# Side-chain substitutions in a minibinder against a flavin reductase-like protein

The target was a flavin reductase-like domain-containing protein from Bdelloidea, possibly just one domain of the full protein. Its binding site was a broad surface of strands and loops, bordered by helices and mixing hydrophobic with charged side chains.

Target sequence: MQKFGIKNLAPLSFFNCVTSEPPTVMFAITRKHDDSKKDTLINIENEKDFVINHVTKDIFPKVYDASAEMSSSEDEFDVVGLNALPSIKVKAPRVKESPIHIECELYNSMEVGDGKYGSATIIVGKVVYMHIDESLYENGMLNTKSITTISRLGNMSYGYAEHKFDIEKDTWNVSKW

Starting 72-residue minibinder: MDPDPRLERLEGRTPEEINEVDRAFGAPPRPHFDLEDPEDPDARAMLAQVLDLVASPGNTVLVVSESRRVDV

Co-folded model of the target and the binder:
């Protein structure tokens, strides 16, 4: 039951999926202005696991604040006021307030650029376990009507995906878009 | 330094035990999907739906959480 360590969290916006077999995702971690590695990268390289957590409107301000202000000795959950849960397959904690948790093992990584400010490390994660809030899950289907995705739009702007429509097979011709 | 139960891996516990841990931290019960369990055929299908949500429409804001060991 017991583990000694410091918990951390950071926002991402370069996330995507890779393939279904093995089930993999990716994101990029940039260097700090002084060319050093961010704590997130150091922790992932050393511990070989992490959790991806969905960001809702309610927690976004706290997630945004998480990127800017910490020494490596501080627990970022405590500083920004988010709560941690233990994970099943990985050592990294989950974010309690997030409705979707994706537990990952480090699958591979790749340097892009010269390792200085302006460069990045691509992290590829293998998905080993997933948690979905019960309210989003019905009859084997994800209910996307009650959840929003936040996108970074550039120039310090953010947006929500709020409008959605379904294509009906017999009545819709997408070539008219 | 005191041990932190939030960093304990729960692998090997039953779903009921895991939900009891989550409840003790004030979290609701959650459906669980084990992508390494060959007897859970629905996990891959649900992951595909989740990835469609969280990877679209691109530049999606997510939060990564991780930890580091502290020598005692």
């Amino acid at each position: 039951m017991q583990k000694f360590g410091i918990k951390n969290l950071a926002p991402l916006s370069f996330f995507n999926c890779v393939t279904s077999e093995p089930p993999t995702v990716m994101f990029a971690i940039t260097r700090k202005h002084d060319d050093s590695k961010k704590d997130t990268l150091i922790n992932i390289e050393n511990e070989k696991d992490f959790v991806i957590n969905h960001v809702t409107k309610d927690i976004f301000p706290k997630v945004y604040d998480a990127s800017a202000e910490m020494s490596s000795s501080e627990d970022e959950f405590d500083v920004v006021g988010l709560n941690a849960l233990p994970s099943i397959k990985v050592k990294a904690p989950r974010v309690k307030e997030s409705p979707i948790h994706i537990e990952c093992e480090l699958y591979n990584s790749m340097e892009v650029g010269d390792g200085k400010y302006g460069s990045a490390t691509i992290i590829v994660g293998k998905v080993v376990y997933m948690h979905i809030d019960e309210s989003l899950y019905e009859n084997g289907m994800l209910n996307t009507k009650s959840i929003t995705t936040i996108s970074r739009l550039g120039n310090m702007s953010y947006g929500y995906a709020e409008h959605k429509f379904d294509i009906e097979k017999d009545t819709w011709n997408v070539s008219k878009w | 330094m005191d041990p932190d139960p939030r960093l304990e891996r729960l692998e090997g516990r039953t779903p009921e035990e895991i939900n009891e841990v989550d409840r003790a931290f004030g979290a609701p019960p959650r459906p669980h999907f084990d992508l390494e369990d060959p007897e859970d055929p629905d996990a891959r299908a649900m992951l595909a739906q989740v990835l469609d949500l969280v990877a679209s429409p691109g530049n999606t804001v997510l939060v990564v959480s991780e930890s580091r060991r502290v020598d005692v």

All structures and binding outcomes here were computed, and none was tested experimentally. The binder lay across the site with two helices, two strands and their connecting loops. Each design was made from, and compared with, the working design, meaning the best one up to that point.

## Design 1: D34N, V50R and E66N

With D34N, V50R and E66N, the binder was predicted to bind worse. Its Asn34 lost the salt bridge to target Lys89, and its Asn66 kept only part of glutamate's hydrogen bonding. Arg50 abandoned the target's Met130, Ile132 and Leu142, a hydrophobic patch probably unsuited to a charge. Any of these losses could have contributed.

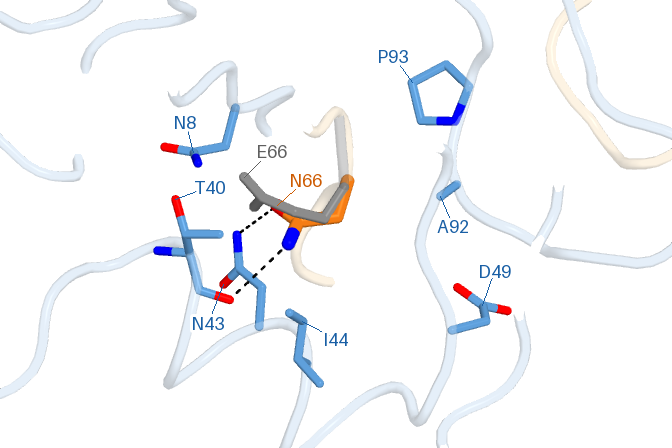
E66N near target Asn8, Thr40 and Asn43, with the old side chain gray, the new one orange and target residues blue. In every panel, a dashed line is a polar contact in that particular model; the text follows the consensus of the predictions, so the two can differ.

## Design 2: I18G and L53V

I18G and L53V left predicted binding about the same. Glycine in the first helix only grazed target Ile88. Valine in the second kept target Ile147 and exchanged Leu142 for Thr144. Both positions apparently tolerated some trimming, but the working design stayed as it was.

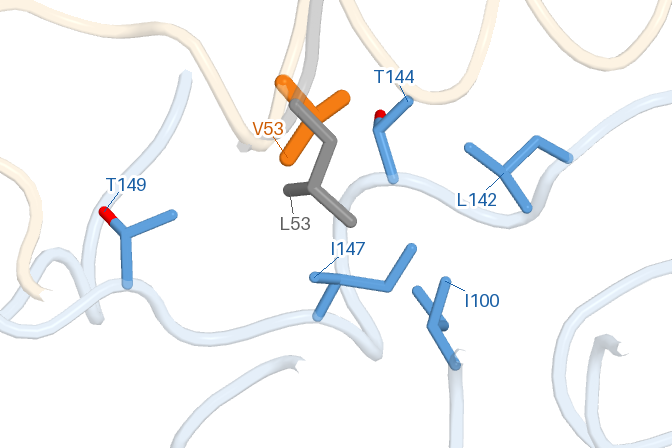
L53V beside target Leu142, Thr144 and Ile147.

## Design 3: I18M, F25Y and R44F

The calculation showed no clear preference for I18M, F25Y and R44F, so they were not kept. The binder's Met18 spread over target Pro86, Ser87 and Ile88, while its Tyr25 stayed on target Leu85 but left Pro86. Phenylalanine at 44 gave up the salt bridge to target Glu21. Gains and losses may have cancelled.

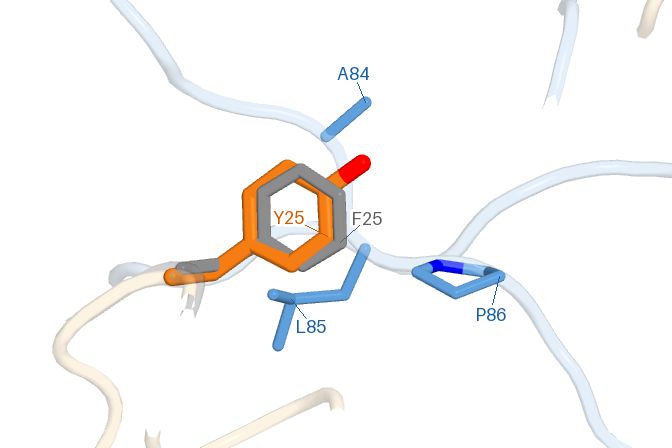
F25Y beside target Ala84, Leu85 and Pro86.

## Design 4: L7F and E66L

The modelled interface deteriorated with L7F and E66L. In the binder's opening loop, Phe7 lost touch with target Lys3 and Gly5. On its second strand, Leu66 kept the backbone pairing but could not make glutamate's side-chain hydrogen bonds to target Asn8, Thr40 and Asn43. That polar site may have been poorly served by packing alone.

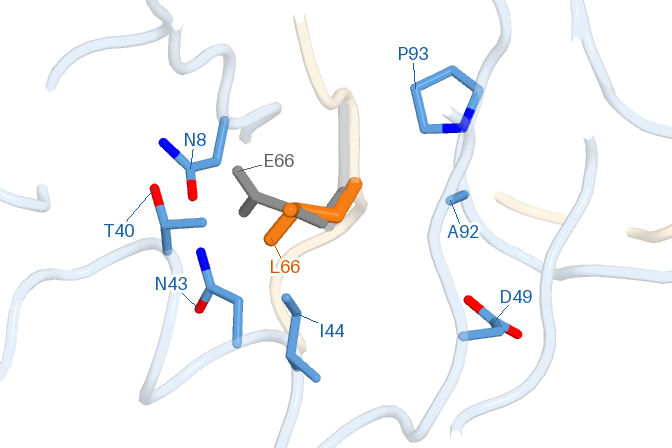
E66L among target Asn8, Thr40, Asn43 and Ile44.

## Design 5: E11Q and E36K

E11Q and E36K made a poorer predicted binder. Both loop glutamates had formed salt bridges with target Lys89, and both bridges disappeared, as did position 11's backbone hydrogen bond to target Ile88. The binder's Lys36 turned a likely repulsion from target Glu105 into a salt bridge, apparently too little compensation.

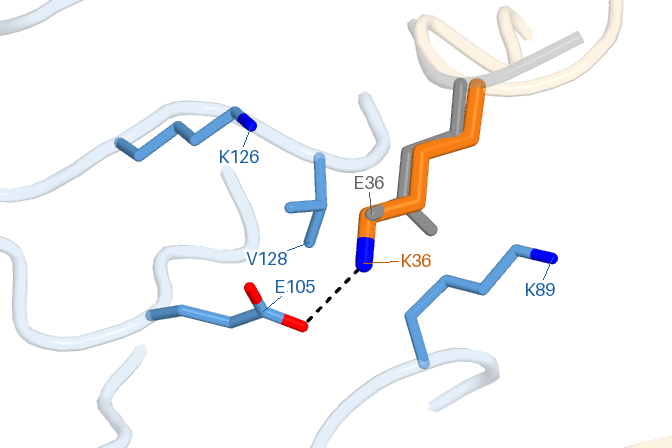
E36K with target Lys89, Glu105 and Val128.

## Design 6: L10V, A27I and R30S

Predicted binding hardly changed with L10V, A27I and R30S, and they were dropped. The binder's Val10 barely reached target Ile88, and its Ile27 moved from target Leu85 to Lys96. Serine at 30 lost arginine's hydrogen bonds to the target backbone but removed a positive charge near target Arg94. The contacts did not fully explain why so much loss was tolerated.

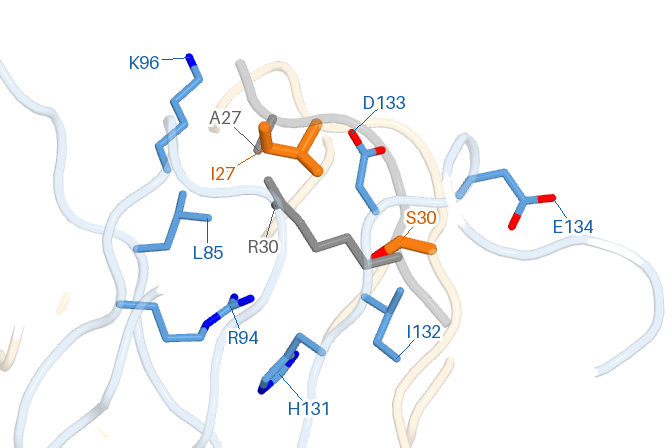
R30S and A27I near target Leu85, Arg94, Lys96 and Ile132.

## Design 7: L47R and V70S

L47R with V70S was neither favored nor disfavored by the calculation. Arginine in the second helix left target Val127 but still lay against Met130 and reached Glu21 for a salt bridge, suggesting a position with access to polar surface. Serine in the tail let go of target Gly5 and Ile6. Neither was carried forward.

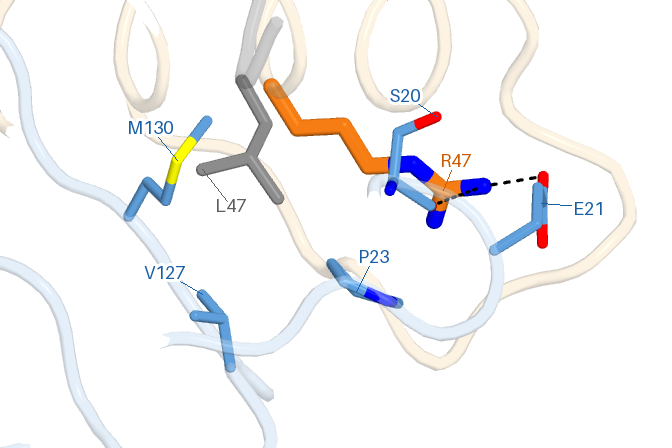
L47R near target Ser20, Glu21, Pro23 and Met130.

## Design 8: L51Q and R69E

The modelled interface improved with L51Q and R69E, and this became the working design. Binder Leu51 had rested on target Cys17 and Val25. Glutamine kept Cys17 and hydrogen-bonded to the backbone of target Thr19 and Thr24, which a leucine side chain cannot do. In the tail, Glu69 lost the salt bridge to target Glu47. The new hydrogen bonds were the plausible gain, though neither substitution was tried alone.

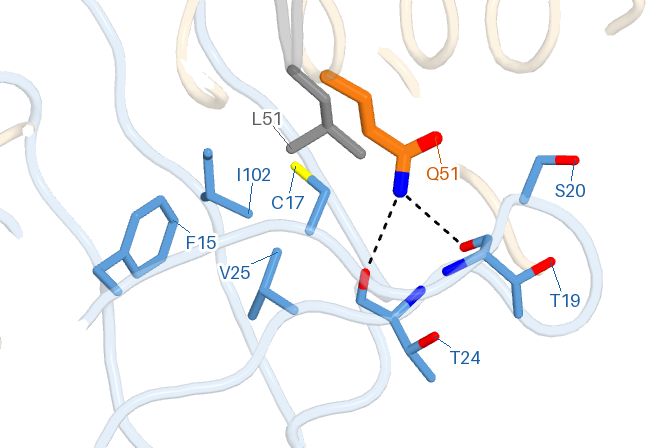
L51Q beside target Cys17, Thr19, Thr24 and Val25.

## Design 9: P31V

P31V alone produced a better predicted binder and was carried forward. On the first strand, valine kept proline's backbone pairing with target Ile132 and its packing against Glu134 and Tyr137. Nearby, binder Pro29 gained a backbone hydrogen bond to target Glu134. Valine suits strands better than proline does, so the benefit may have come through backbone geometry.

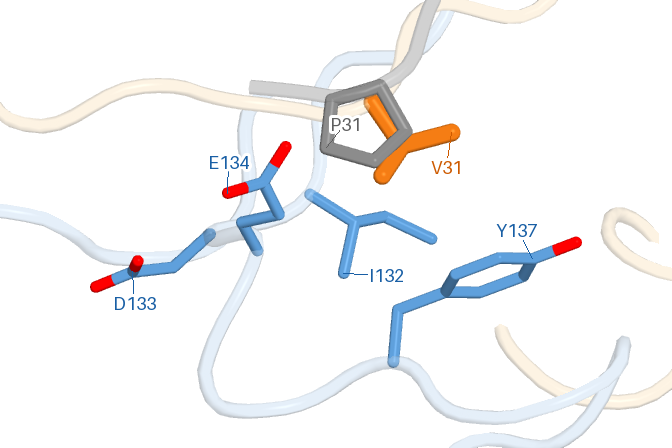
P31V beside target Ile132, Glu134 and Tyr137.

## Design 10: V54F

With V54F, the binder was predicted to bind about as well as before. Valine in the second helix had touched target Phe15 and Ile102, and the larger ring added Ile52, His54 and Ile100. Meanwhile binder Arg6 and His32 lost contacts. There seemed to be room for the ring but no net reward, and valine stayed.

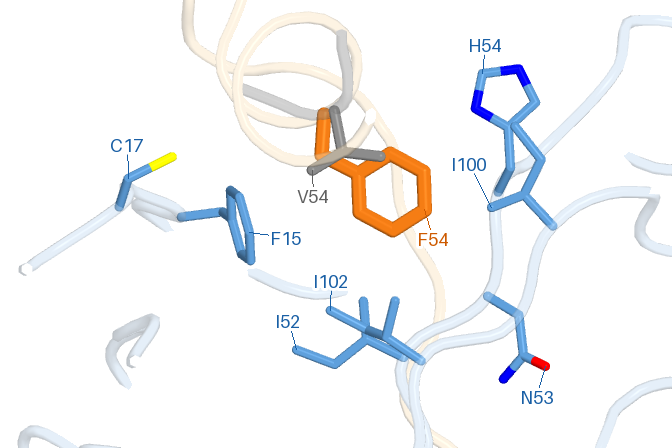
V54F among target Phe15, Ile52, His54, Ile100 and Ile102.

## Design 11: R9E and V63L

The pair R9E and V63L was disfavored by the calculation. Binder Arg9 had hydrogen-bonded to the backbone of target Lys89 and lain along Val90 and Lys91; glutamate, shorter and unable to donate that bond, made no lasting contact. The binder's Leu63 stayed paired with target Asn53 but lost its packing on Leu9 and Ala10.

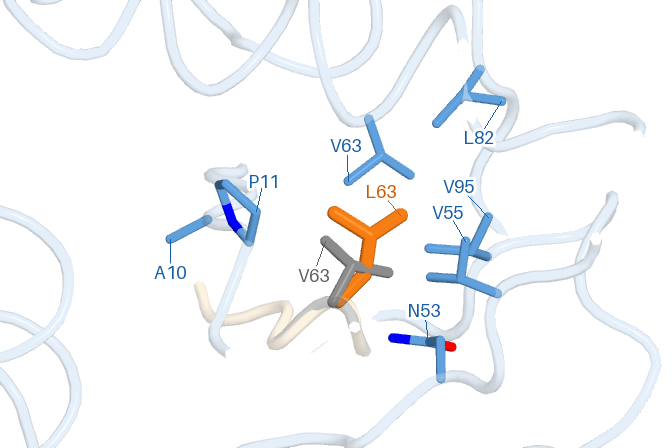
V63L near target Ala10, Asn53, Val55 and Val63.

## Design 12: L10W and V61E

Predicted binding was worse with L10W and V61E. The binder's Trp10 held only target Ile88, losing Pro86 and the backbone bond to Ser87. On its second strand, Glu61 kept valine's contacts with target Phe60, Ile150 and Tyr158, but placing a charge against these largely hydrophobic side chains was probably costly.

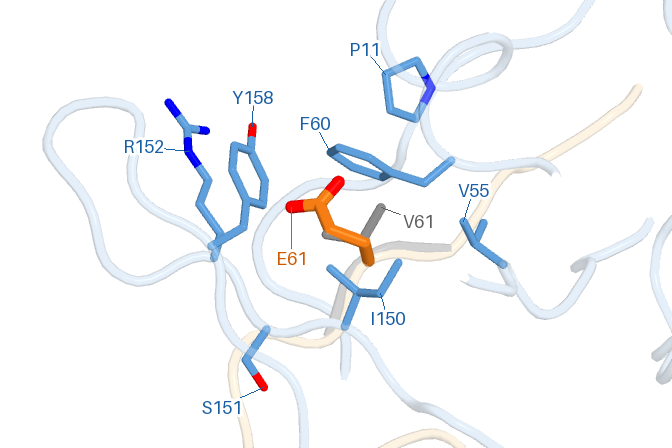
V61E beside target Phe60, Ile150 and Tyr158.

## Design 13: R9E, L10W and V61E

Combining R9E, L10W and V61E also gave a poorer predicted binder. Neither loop residue held on to the target, and binder Leu7 slipped off target Ala84 and Leu85. The binder's Glu61 found a hydrogen bond to target Ser13, apparently not enough to offset the loosened loop and a charge in hydrophobic surroundings.

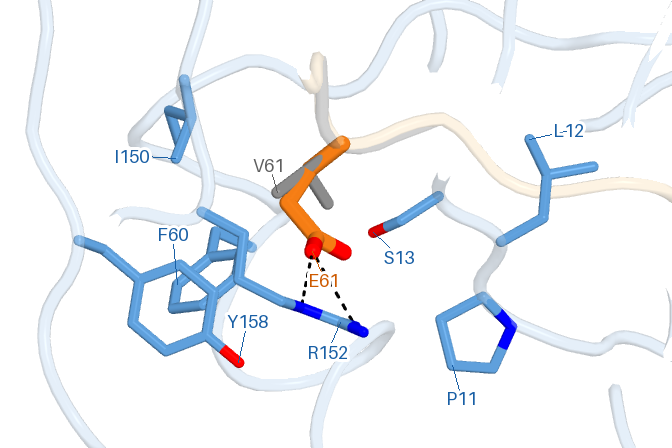
V61E with target Ser13, Phe60, Ile150 and Tyr158.

## Design 14: A45R, A55S and V63L

A45R, A55S and V63L were favored by the calculation and entered the working design. In the second helix, Arg45 only brushed the target, while Ser55 replaced alanine's packing on target Asn16 with hydrogen bonds to Asn16 and the Cys17 backbone.

The binder's Leu63 now paired with target Ala10 and settled among Leu12, Phe27, Ile44, Phe50 and Ile52, roughly where binder Val64 had sat. The second strand had thus shifted register by one residue, giving its neighbors new partners too. Leucine plausibly filled this hydrophobic pocket well, but V63L had produced no such shift in design 11 and could not be credited alone.

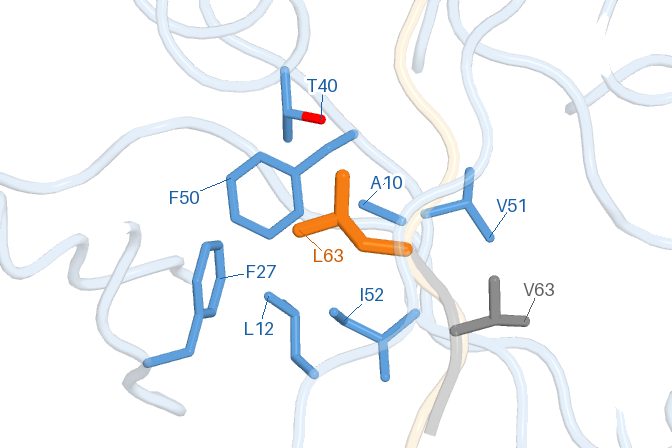
V63L among target Leu12, Phe27, Phe50 and Ile52.

## Design 15: P3E, L47I and L53A

P3E, L47I and L53A caused the modelled interface to deteriorate. The binder's Glu3 left target Phe4, and its Ile47 kept most of leucine's packing but lost target Ser20. Alanine at 53 scarcely reached target Leu142 and Ile147. Valine had been tolerated there, so alanine may have been too small, although the other substitutions could share responsibility.

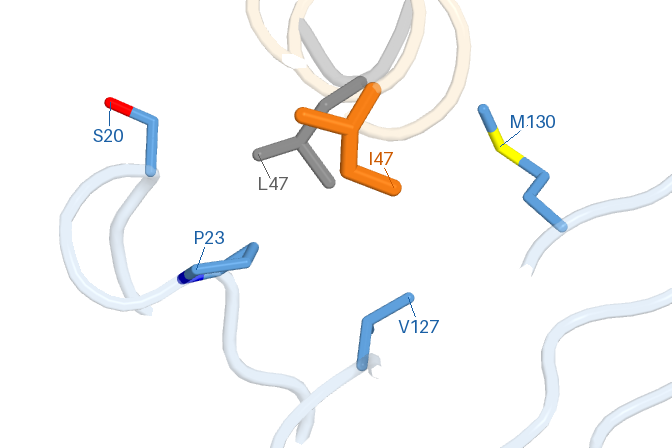
L47I beside target Ser20, Pro23, Val127 and Met130.

## Design 16: L10F, P28G and R30K

The design carrying L10F, P28G and R30K was predicted to bind worse. Its Phe10 lost the backbone bond to target Ser87, and Gly28 lost a marginal contact. Its Lys30 kept the salt bridge to target Asp133 but not the hydrogen bonds to the Lys96 and Ser98 backbone. Similar losses were tolerated in design 6, so aromatic bulk or glycine's flexibility may have mattered more.

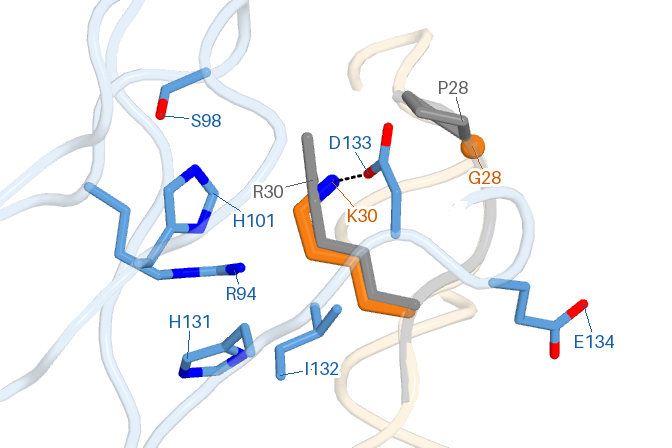
R30K and P28G near target Ser98, His101, Ile132 and Asp133.

## Design 17: L7E and V61A

L7E with V61A was disfavored by the calculation. Binder Leu7, by now resting on target Ala84, Leu85 and Pro86, became a glutamate that left this patch. In the shifted strand, Ala61 kept target Phe15 but no longer reached Ile52. Both substitutions removed hydrophobic packing, a likely cause.

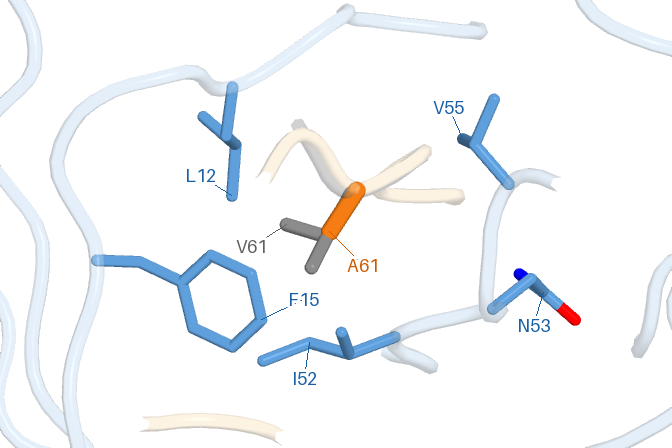
V61A beside target Leu12, Phe15 and Ile52.

## Design 18: P5L, F25L and E66M

The modelled interface deteriorated under P5L, F25L and E66M. The binder's Leu5 lost target Gln2 and Phe4, and its Leu25 lost target Pro86. Binder Glu66 had moved onto target Gly5, Lys7 and Pro93, but methionine returned to the earlier site by Asn8, Thr40 and Asn43. This suggested that the strand had slipped back, now without glutamate's hydrogen bonds.

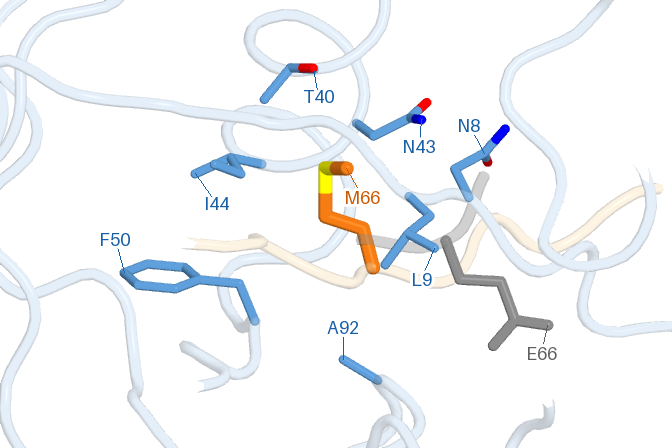
E66M near target Asn8, Thr40, Asn43 and Ile44.

## The final design

Design 14 was the best overall, carrying P31V, A45R, L51Q, A55S, V63L and R69E. It was predicted to bind far better than the starting design, with a confidently modelled interface.

Final sequence: MDPDPRLERLEGRTPEEINEVDRAFGAPPRVHFDLEDPEDPDARRMLAQVQDLVSSPGNTVLLVSESREVDV

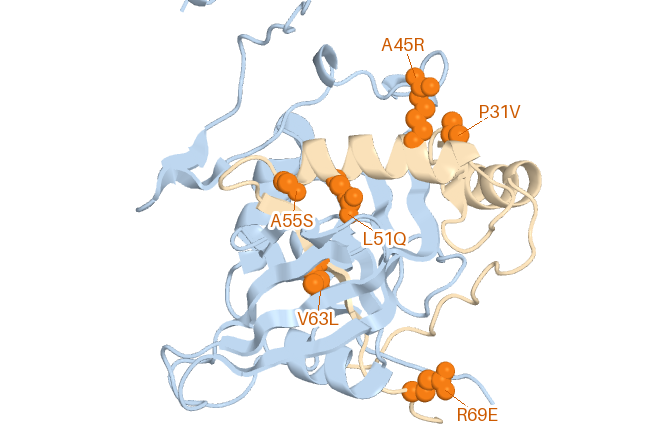
The final complex, with the target pale blue, the binder pale orange and side chains that differ from the start as orange spheres.

## What this target wants from a binder

The predictions favored backbone pairing supported by hydrophobic side chains. On the binder's first strand, Val31 and Phe33 paired with target Ile132 and Met130, and valine's advantage over proline was the only gain isolated to one substitution. On the second, Val61 packed against target Phe15 and Ile52, while Leu63 occupied the pocket by target Phe27 and Phe50.

Along the second helix, the calculation favored hydrophobic residues at 50 and 53, and hydrogen-bonding Gln51 and Ser55 where the target offered backbone partners. In the loops, it favored keeping Leu7, Arg9 and acidic residues near target Lys89. Positions 18 and 54 tolerated changes in size.

Poorer predicted binders carried a charge at 50 or 61, alanine at 53 or 61, an aromatic ring at 7 or 10, glutamate at 7 or 9, or a replacement for Glu66. These always came with other substitutions, so they were patterns to avoid rather than individually established causes.